Side-chain edits in a minibinder for a PadR family regulator

The target was a PadR family transcriptional regulator from Couchioplanes caeruleus, possibly a single domain of the protein. The site was largely helical and brought together residues from both ends of the chain.

Target sequence: MDTTQLLKGVLDLAVLAALREDDGYGYDILRRLRTAGLAEVGDASVYGTLRRLFNAGLLNTYVVPSIEGPHRKYYALNSAGQAELERSGKIWNEFASTMNDLLCERGTA

Starting sequence of the 70-residue minibinder: SEEEEELEELLGPVAAAIIRFMARVVIELMKSGDKKSRRLGRRLKKALARRFKNNGMPNAAAFFEKLVDQ

Here is the predicted structure of the unmutated complex.
């Protein structure tokens, strides 16, 4: 498995987390990720992630008409998406906590 | 692999992807030419397995217990 494929899983989690805050369309989600510190993330990666998550049954979509611009397709976590976020977030927290314990000095060495 | 497919069925696709990421980190550390990195990899493997077992995720724990330095 190459680095690109590994990073898709991390981006999947990040997009789920962004949608927990609120529903959003693609640009909203991109902006939320960049504001959270993922400054290098691009449009294609976010839209590809949204497609993957929707195809996996984790998202609902709906369309909101725009007065002057294109219609906007909004994404929302469904119940399966909420459960997936909770499971994957817990797993990430175990990894992060373990790394912190092993790499940070805590008075033993 | 079949182990990775089992995790996806049990945990879901995003959770399994995160575990695959974590496993790759462990493997790359254990394969390092640097002794300190190899030791960190073995310690990380054991610590993750223990944490997952203690937190009610035995399938994830077993996945890490089966990682070998190849």
């Amino acid at each position: 498995m190459d680095t690109t494929q590994l990073l898709k899983g991390v981006l999947d989690l990040a997009v789920l987390a962004a949608l927990r805050e609120d529903d959003g369309y693609g640009y909203d989600i991109l902006r939320r990720l960049r504001t959270a510190g993922l400054a290098e993330v691009g449009d294609a990666s976010v839209y590809g992630t949204l497609r993957r998550l929707f195809n996996a049954g984790l998202l609902n979509t709906y369309v909101v008409p725009s007065i002057e611009g294109p219609h906007r397709k909004y994404y929302a976590l469904n119940s399966a998406g909420q459960a997936e976020l909770e499971r994957s977030g817990k797993i990430w927290n175990e990894f992060a906590s373990t790394m912190n314990d092993l790499l940070c000095e805590r008075g033993t060495a | 692999s079949e182990e990775e497919e089992e995790l996806e069925e049990l945990l879901g696709p995003v959770a399994a992807a995160i575990i695959r990421f974590m496993a790759r980190v462990v493997i790359e550390l254990m394969k390092s030419g640097d002794k300190k990195s190899r030791r960190l990899g073995r310690r990380l493997k054991k610590a993750l397995a223990r944490r997952f077992k203690n937190n009610g995720m035995p399938n994830a724990a077993a996945f890490f217990e089966k990682l070998v330095d190849q």

At the site, hydrophobic target residues including Val10, Leu13, Ile91, Trp92, Phe95 and Leu102 lay alongside the acidic Glu84, Glu94 and Asp101. The binder engaged them mainly through its second and third helices. All structures and effects on binding were computed rather than measured. Each design was compared with the reference, the best design up to that point.

The first design, Ala15Val in the binder's second helix, was a poorer predicted binder than the starting sequence. Valine kept alanine's backbone hydrogen bond to target Glu84 and contact with target Ser88, and also reached target Arg87, while binder Arg24 lost its hydrogen bond to target Met1. A branched side chain may have been too bulky here.

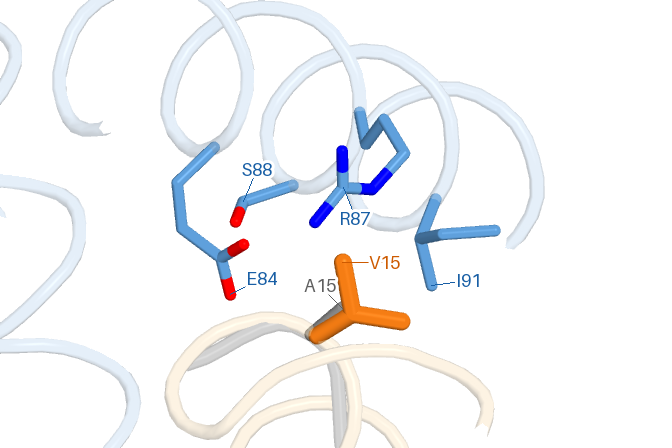
Ala15Val is shown near target Glu84, Arg87 and Ser88, with the old side chain gray, the new one orange and target residues blue. These views use one predicted model apiece and draw its polar contacts as dashes; some don't hold up in repeat predictions, and the text doesn't count them.

Val14Ile, one position earlier, gave a poorer predicted binder. Valine had rested against target Asp12, Leu13, Leu16, Glu84 and Ser88. Isoleucine touched only Asp12 and Glu84 and lost the backbone hydrogen bond to the latter, suggesting that its shape fitted less well.

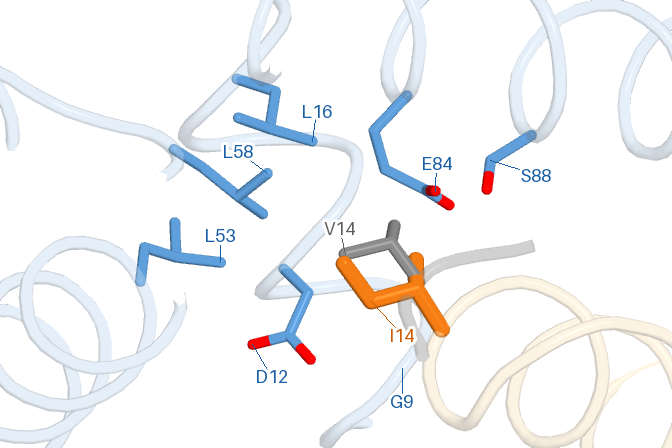
Val14Ile is shown with target Asp12, Leu16, Glu84 and Ser88.

Combining Val14Ala with Arg24Val, also in the second helix, made a poorer predicted binder. Alanine retained only target Glu84, and Val24 stayed against target Leu6 without arginine's hydrogen bond to the target Met1 backbone. Either loss could have been responsible.

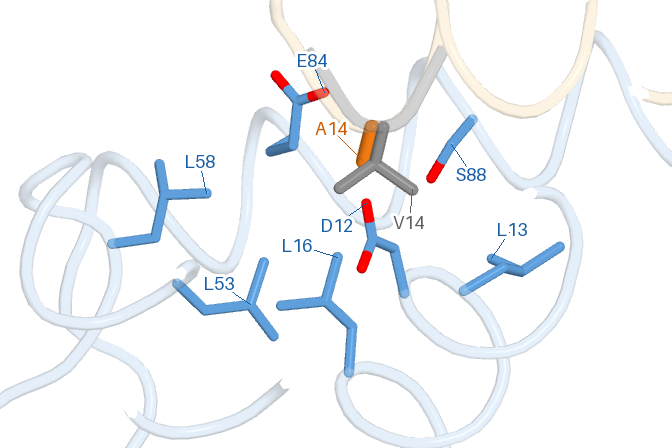
Val14Ala is shown with target Leu13, Leu16 and Glu84.

The Ile18Arg design was a far poorer predicted binder. Isoleucine had extended from the second helix toward target Val10, Leu13, Ile91 and Trp92, and with arginine the complex could not be modelled reliably. This hydrophobic patch probably could not accommodate a long, charged side chain.

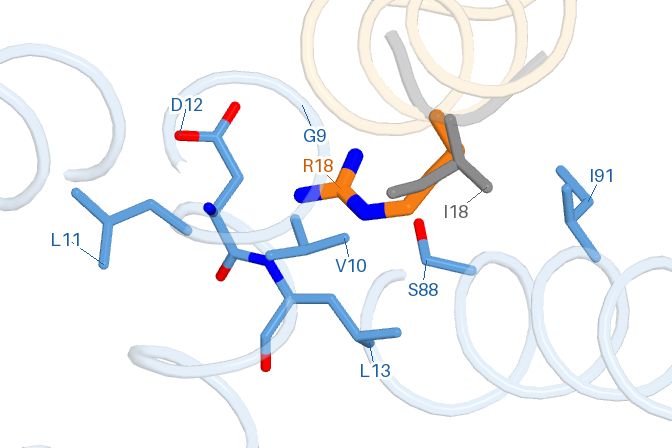
Ile18Arg is shown with target Val10, Leu13 and Ile91.

Val14Phe left predicted binding about the same, so the starting sequence remained the reference. The ring gave up target Leu13, Leu16 and Ser88 but reached target Leu53, Ala56 and Leu58. The new hydrophobic contacts may have offset both the old ones and the lost hydrogen bonds to target Glu84 and Met1.

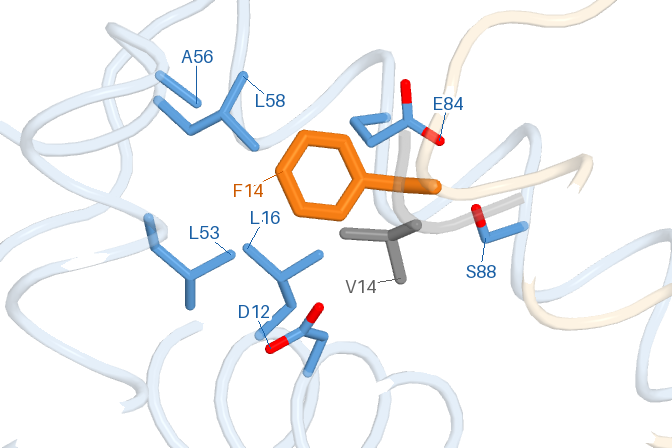
Val14Phe is shown with target Leu53, Ala56 and Leu58.

Asn55Leu, in the third helix, produced a better predicted binder, which became the reference. Asparagine had formed a hydrogen bond with target Glu94, whereas leucine lay against that residue. Nonpolar contact with the glutamate's carbon chain may have been worth more than a bond for which water competes.

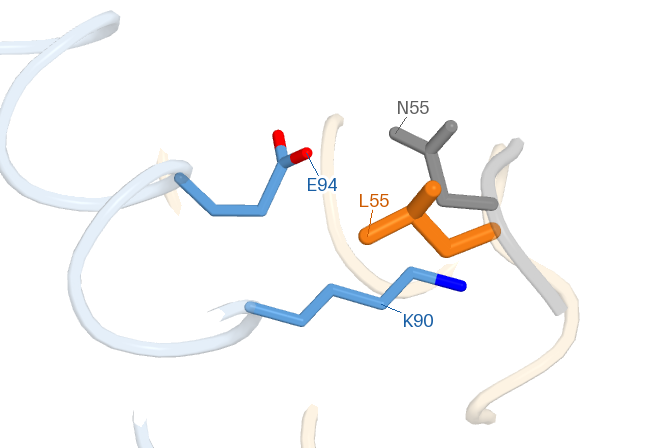
Asn55Leu is shown with target Lys90 and Glu94.

With Ile18Val, the design was neither a better nor a poorer predicted binder, and the edit was not kept. Like isoleucine, valine touched target Leu13, Ile91 and Trp92, so a slightly smaller hydrophobic residue appeared sufficient.

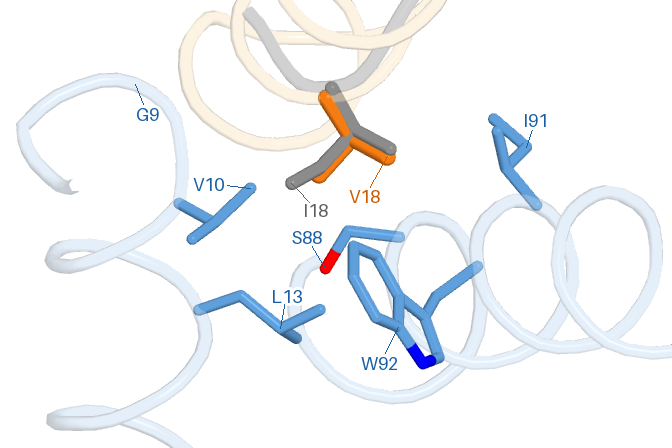
Ile18Val is shown with target Leu13, Ile91 and Trp92.

Pairing Ile18Val with Met30Glu gave a comparable predicted binder, and the reference stood. Valine again preserved isoleucine's contacts. Binder position 30, farther along the second helix, had no consistent contact with the target as either residue, which may explain why the charge was tolerated.

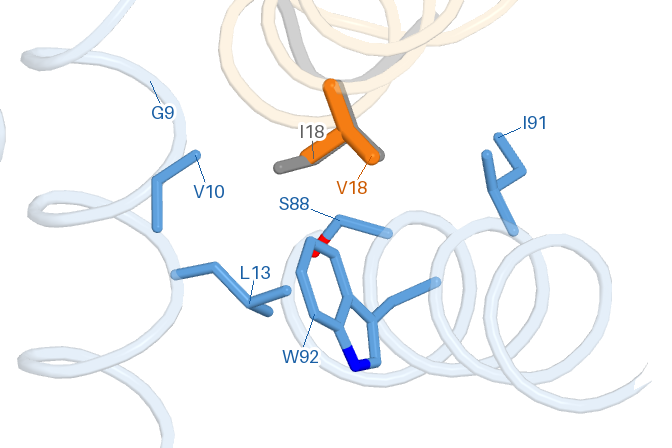
Ile18Val is shown with target Val10, Leu13, Ile91 and Trp92.

Arg24Met made little difference to predicted binding and was set aside. In this reference, arginine touched only target Leu6. Methionine, also long and flexible, kept that contact and added target Met1, suggesting that the positive charge was dispensable.

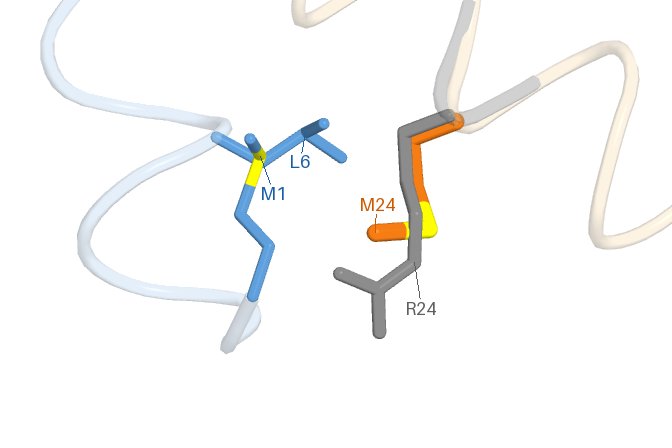
Arg24Met is shown with target Met1 and Leu6.

Phe52Trp, in the third helix, yielded a better predicted binder and was carried forward with Leu55. Phenylalanine had contacted target Ile91, and the larger indole spanned both Ile91 and Glu94. Binder Met22 also gained target Trp92 and binder Ala60 gained target Ile91, although some packing around target Arg87 and Ser88 was lost. Broader coverage of this target helix plausibly explained the gain.

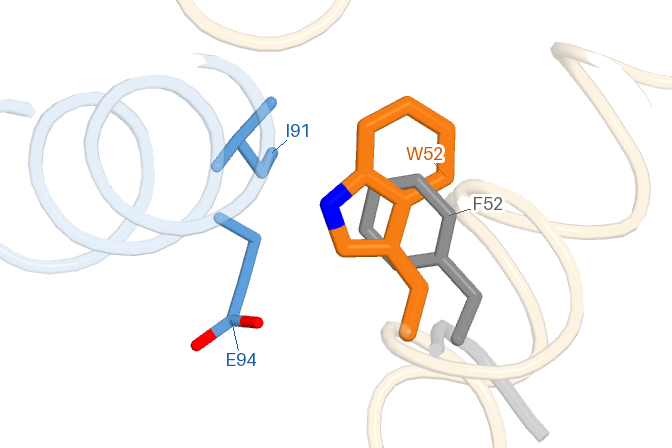
Phe52Trp is shown with target Ile91 and Glu94.

Together, Phe21His in the second helix and Arg43Glu in the third gave a far poorer predicted binder. Phenylalanine had lain against target Val10 and Trp92, and arginine against target Leu102, but the edited binder had no dependable placement. A polar ring on a hydrophobic patch, an added negative charge near the target's acidic end, or both might have been the cause.

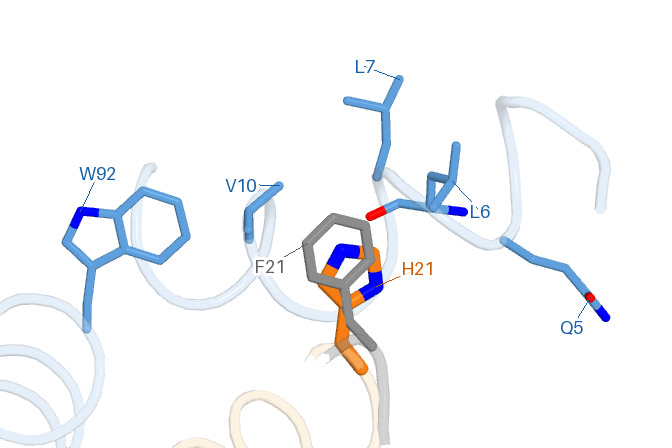
Phe21His is shown with target Leu6, Val10 and Trp92.

The design with Arg51Leu in the third helix and Met57Gln in the following loop was a much poorer predicted binder. Arginine had formed salt bridges with target Glu94 and Asp101 and a hydrogen bond with target Thr98, whereas leucine merely touched Glu94. Glutamine exchanged methionine's packing against target Ile91 for a hydrogen bond to target Glu94. Losing the charge pairing was probably costly, but the edits were not tested separately.

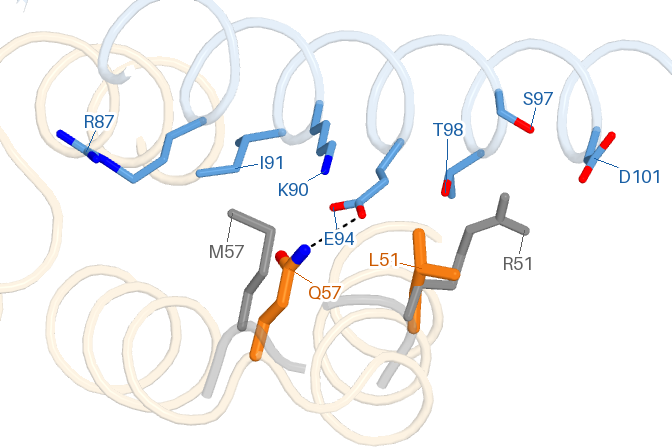
Arg51Leu and Met57Gln are shown with target Ile91, Glu94, Thr98 and Asp101.

Ile18Val with Met22Ala, both in the second helix, made a better predicted binder, and both edits entered the reference. Valine traded target Val10 for Ile91, while alanine kept target Phe95 and gave up Ile91 and Trp92. Binder Val14 and Ala15 regained packing with target Ser88, and binder Ala17 reached target Gly9, so the smaller side chains may have let the helix settle closer. Ile18Val had been neutral in an earlier reference, which pointed toward Met22Ala or the combination.

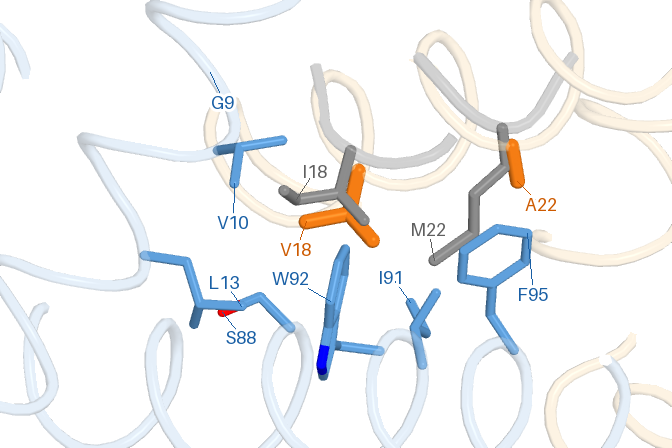
Ile18Val and Met22Ala are shown with target Leu13, Ile91, Trp92 and Phe95.

Leu55Tyr resulted in a poorer predicted binder. Leucine by then rested against target Lys90, whereas tyrosine met target Glu94, and binder Arg51 lost a hydrogen bond to target Ser97. As asparagine had also fared worse than leucine, the position seemed to suit a medium-sized aliphatic residue.

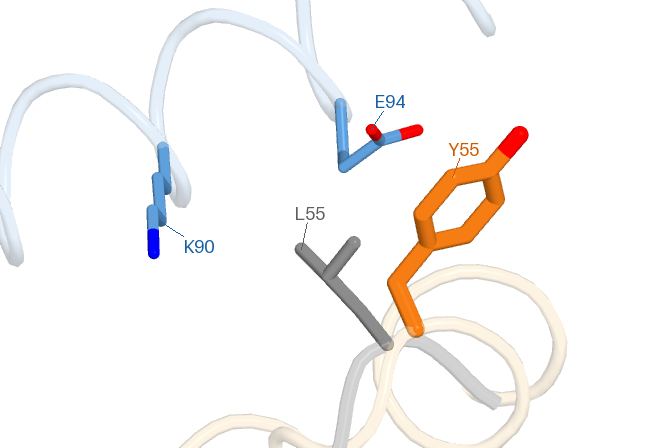
Leu55Tyr is shown with target Lys90 and Glu94.

With Ala22Phe, the design was a poorer predicted binder. The ring reached target Ile91 and Trp92 as well as Phe95, much as methionine had, but the second helix lost packing against target Gly9 and Ser88. Bulk here may have propped the helix away from its closer fit.

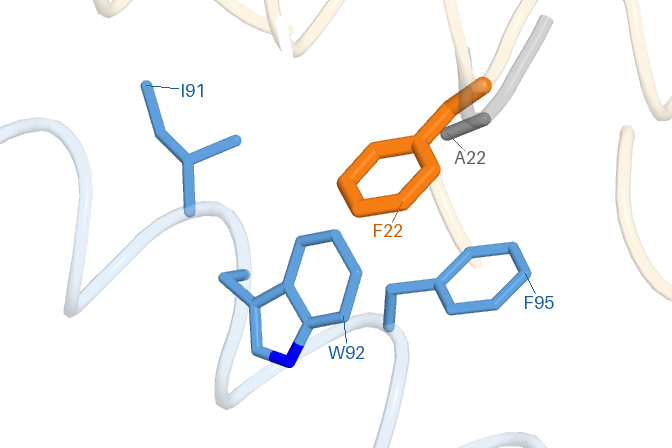
Ala22Phe is shown with target Ile91, Trp92 and Phe95.

Met57Ile in the loop and Ala60Thr in the fourth helix together gave a similar predicted binder and were not retained. Binder position 57 still touched target Arg87, Lys90 and Ile91, and position 60 still touched Ile91, so the replacements apparently did the same work.

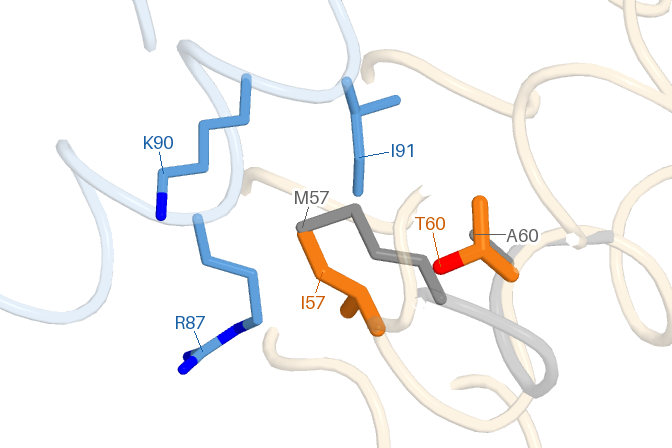
Met57Ile and Ala60Thr are shown with target Arg87, Lys90 and Ile91.

Ala15Ser left predicted binding essentially unchanged and was not adopted. Serine kept alanine's contacts and added hydrogen bonds to target Glu84 and the backbone of target Ser88. It was presumably small enough to fit, with the new bonds only repaying the cost of removing water from its hydroxyl.

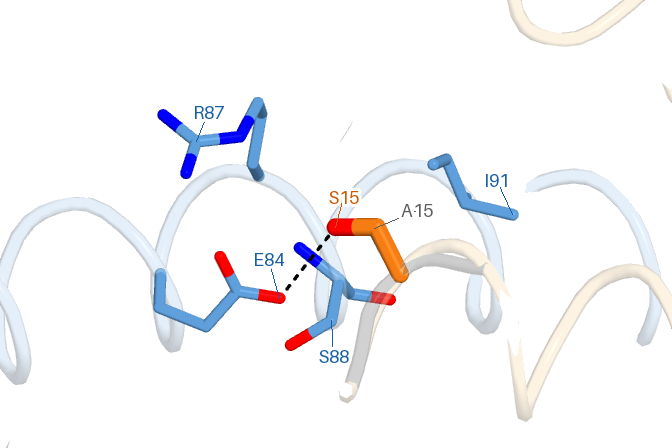
Ala15Ser is shown with target Glu84, Arg87 and Ser88.

The best design overall carried Ile18Val, Met22Ala, Phe52Trp and Asn55Leu. It was a far better predicted binder than the starting sequence, and its interface was modelled with confidence.

Final sequence: SEEEEELEELLGPVAAAVIRFAARVVIELMKSGDKKSRRLGRRLKKALARRWKNLGMPNAAAFFEKLVDQ

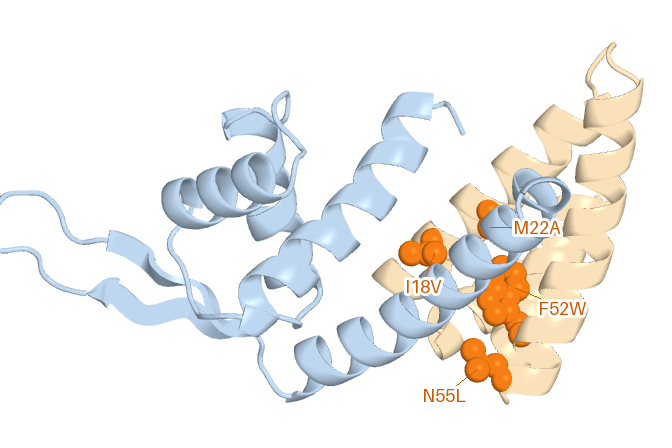
The final complex is shown with the target pale blue, the binder pale orange and the side chains that differ from the start as orange spheres.

On the binder's second helix, the predictions favored a closely fitting hydrophobic face: valine or phenylalanine at 14, a small residue at 15, valine or isoleucine at 18, and alanine at 22 (tested with Val18). Binder Phe21 covered target Val10, Trp92 and Phe95. On the third helix, they favored Arg51 paired with target Glu94 and Asp101, tryptophan at 52 across target Ile91 and Glu94, and leucine at 55, followed by methionine or isoleucine at loop position 57. The evidence for binder positions 21, 43, 51 and 57 came only from paired edits, and binder Leu40, Leu44 and Leu48, which lined the target's last helix, were never varied. The predictions disfavored isoleucine at 14, valine at 15, arginine at 18, bulk at 22 and tyrosine at 55, as well as the paired replacements of binder Phe21 and Arg43 or Arg51 and Met57.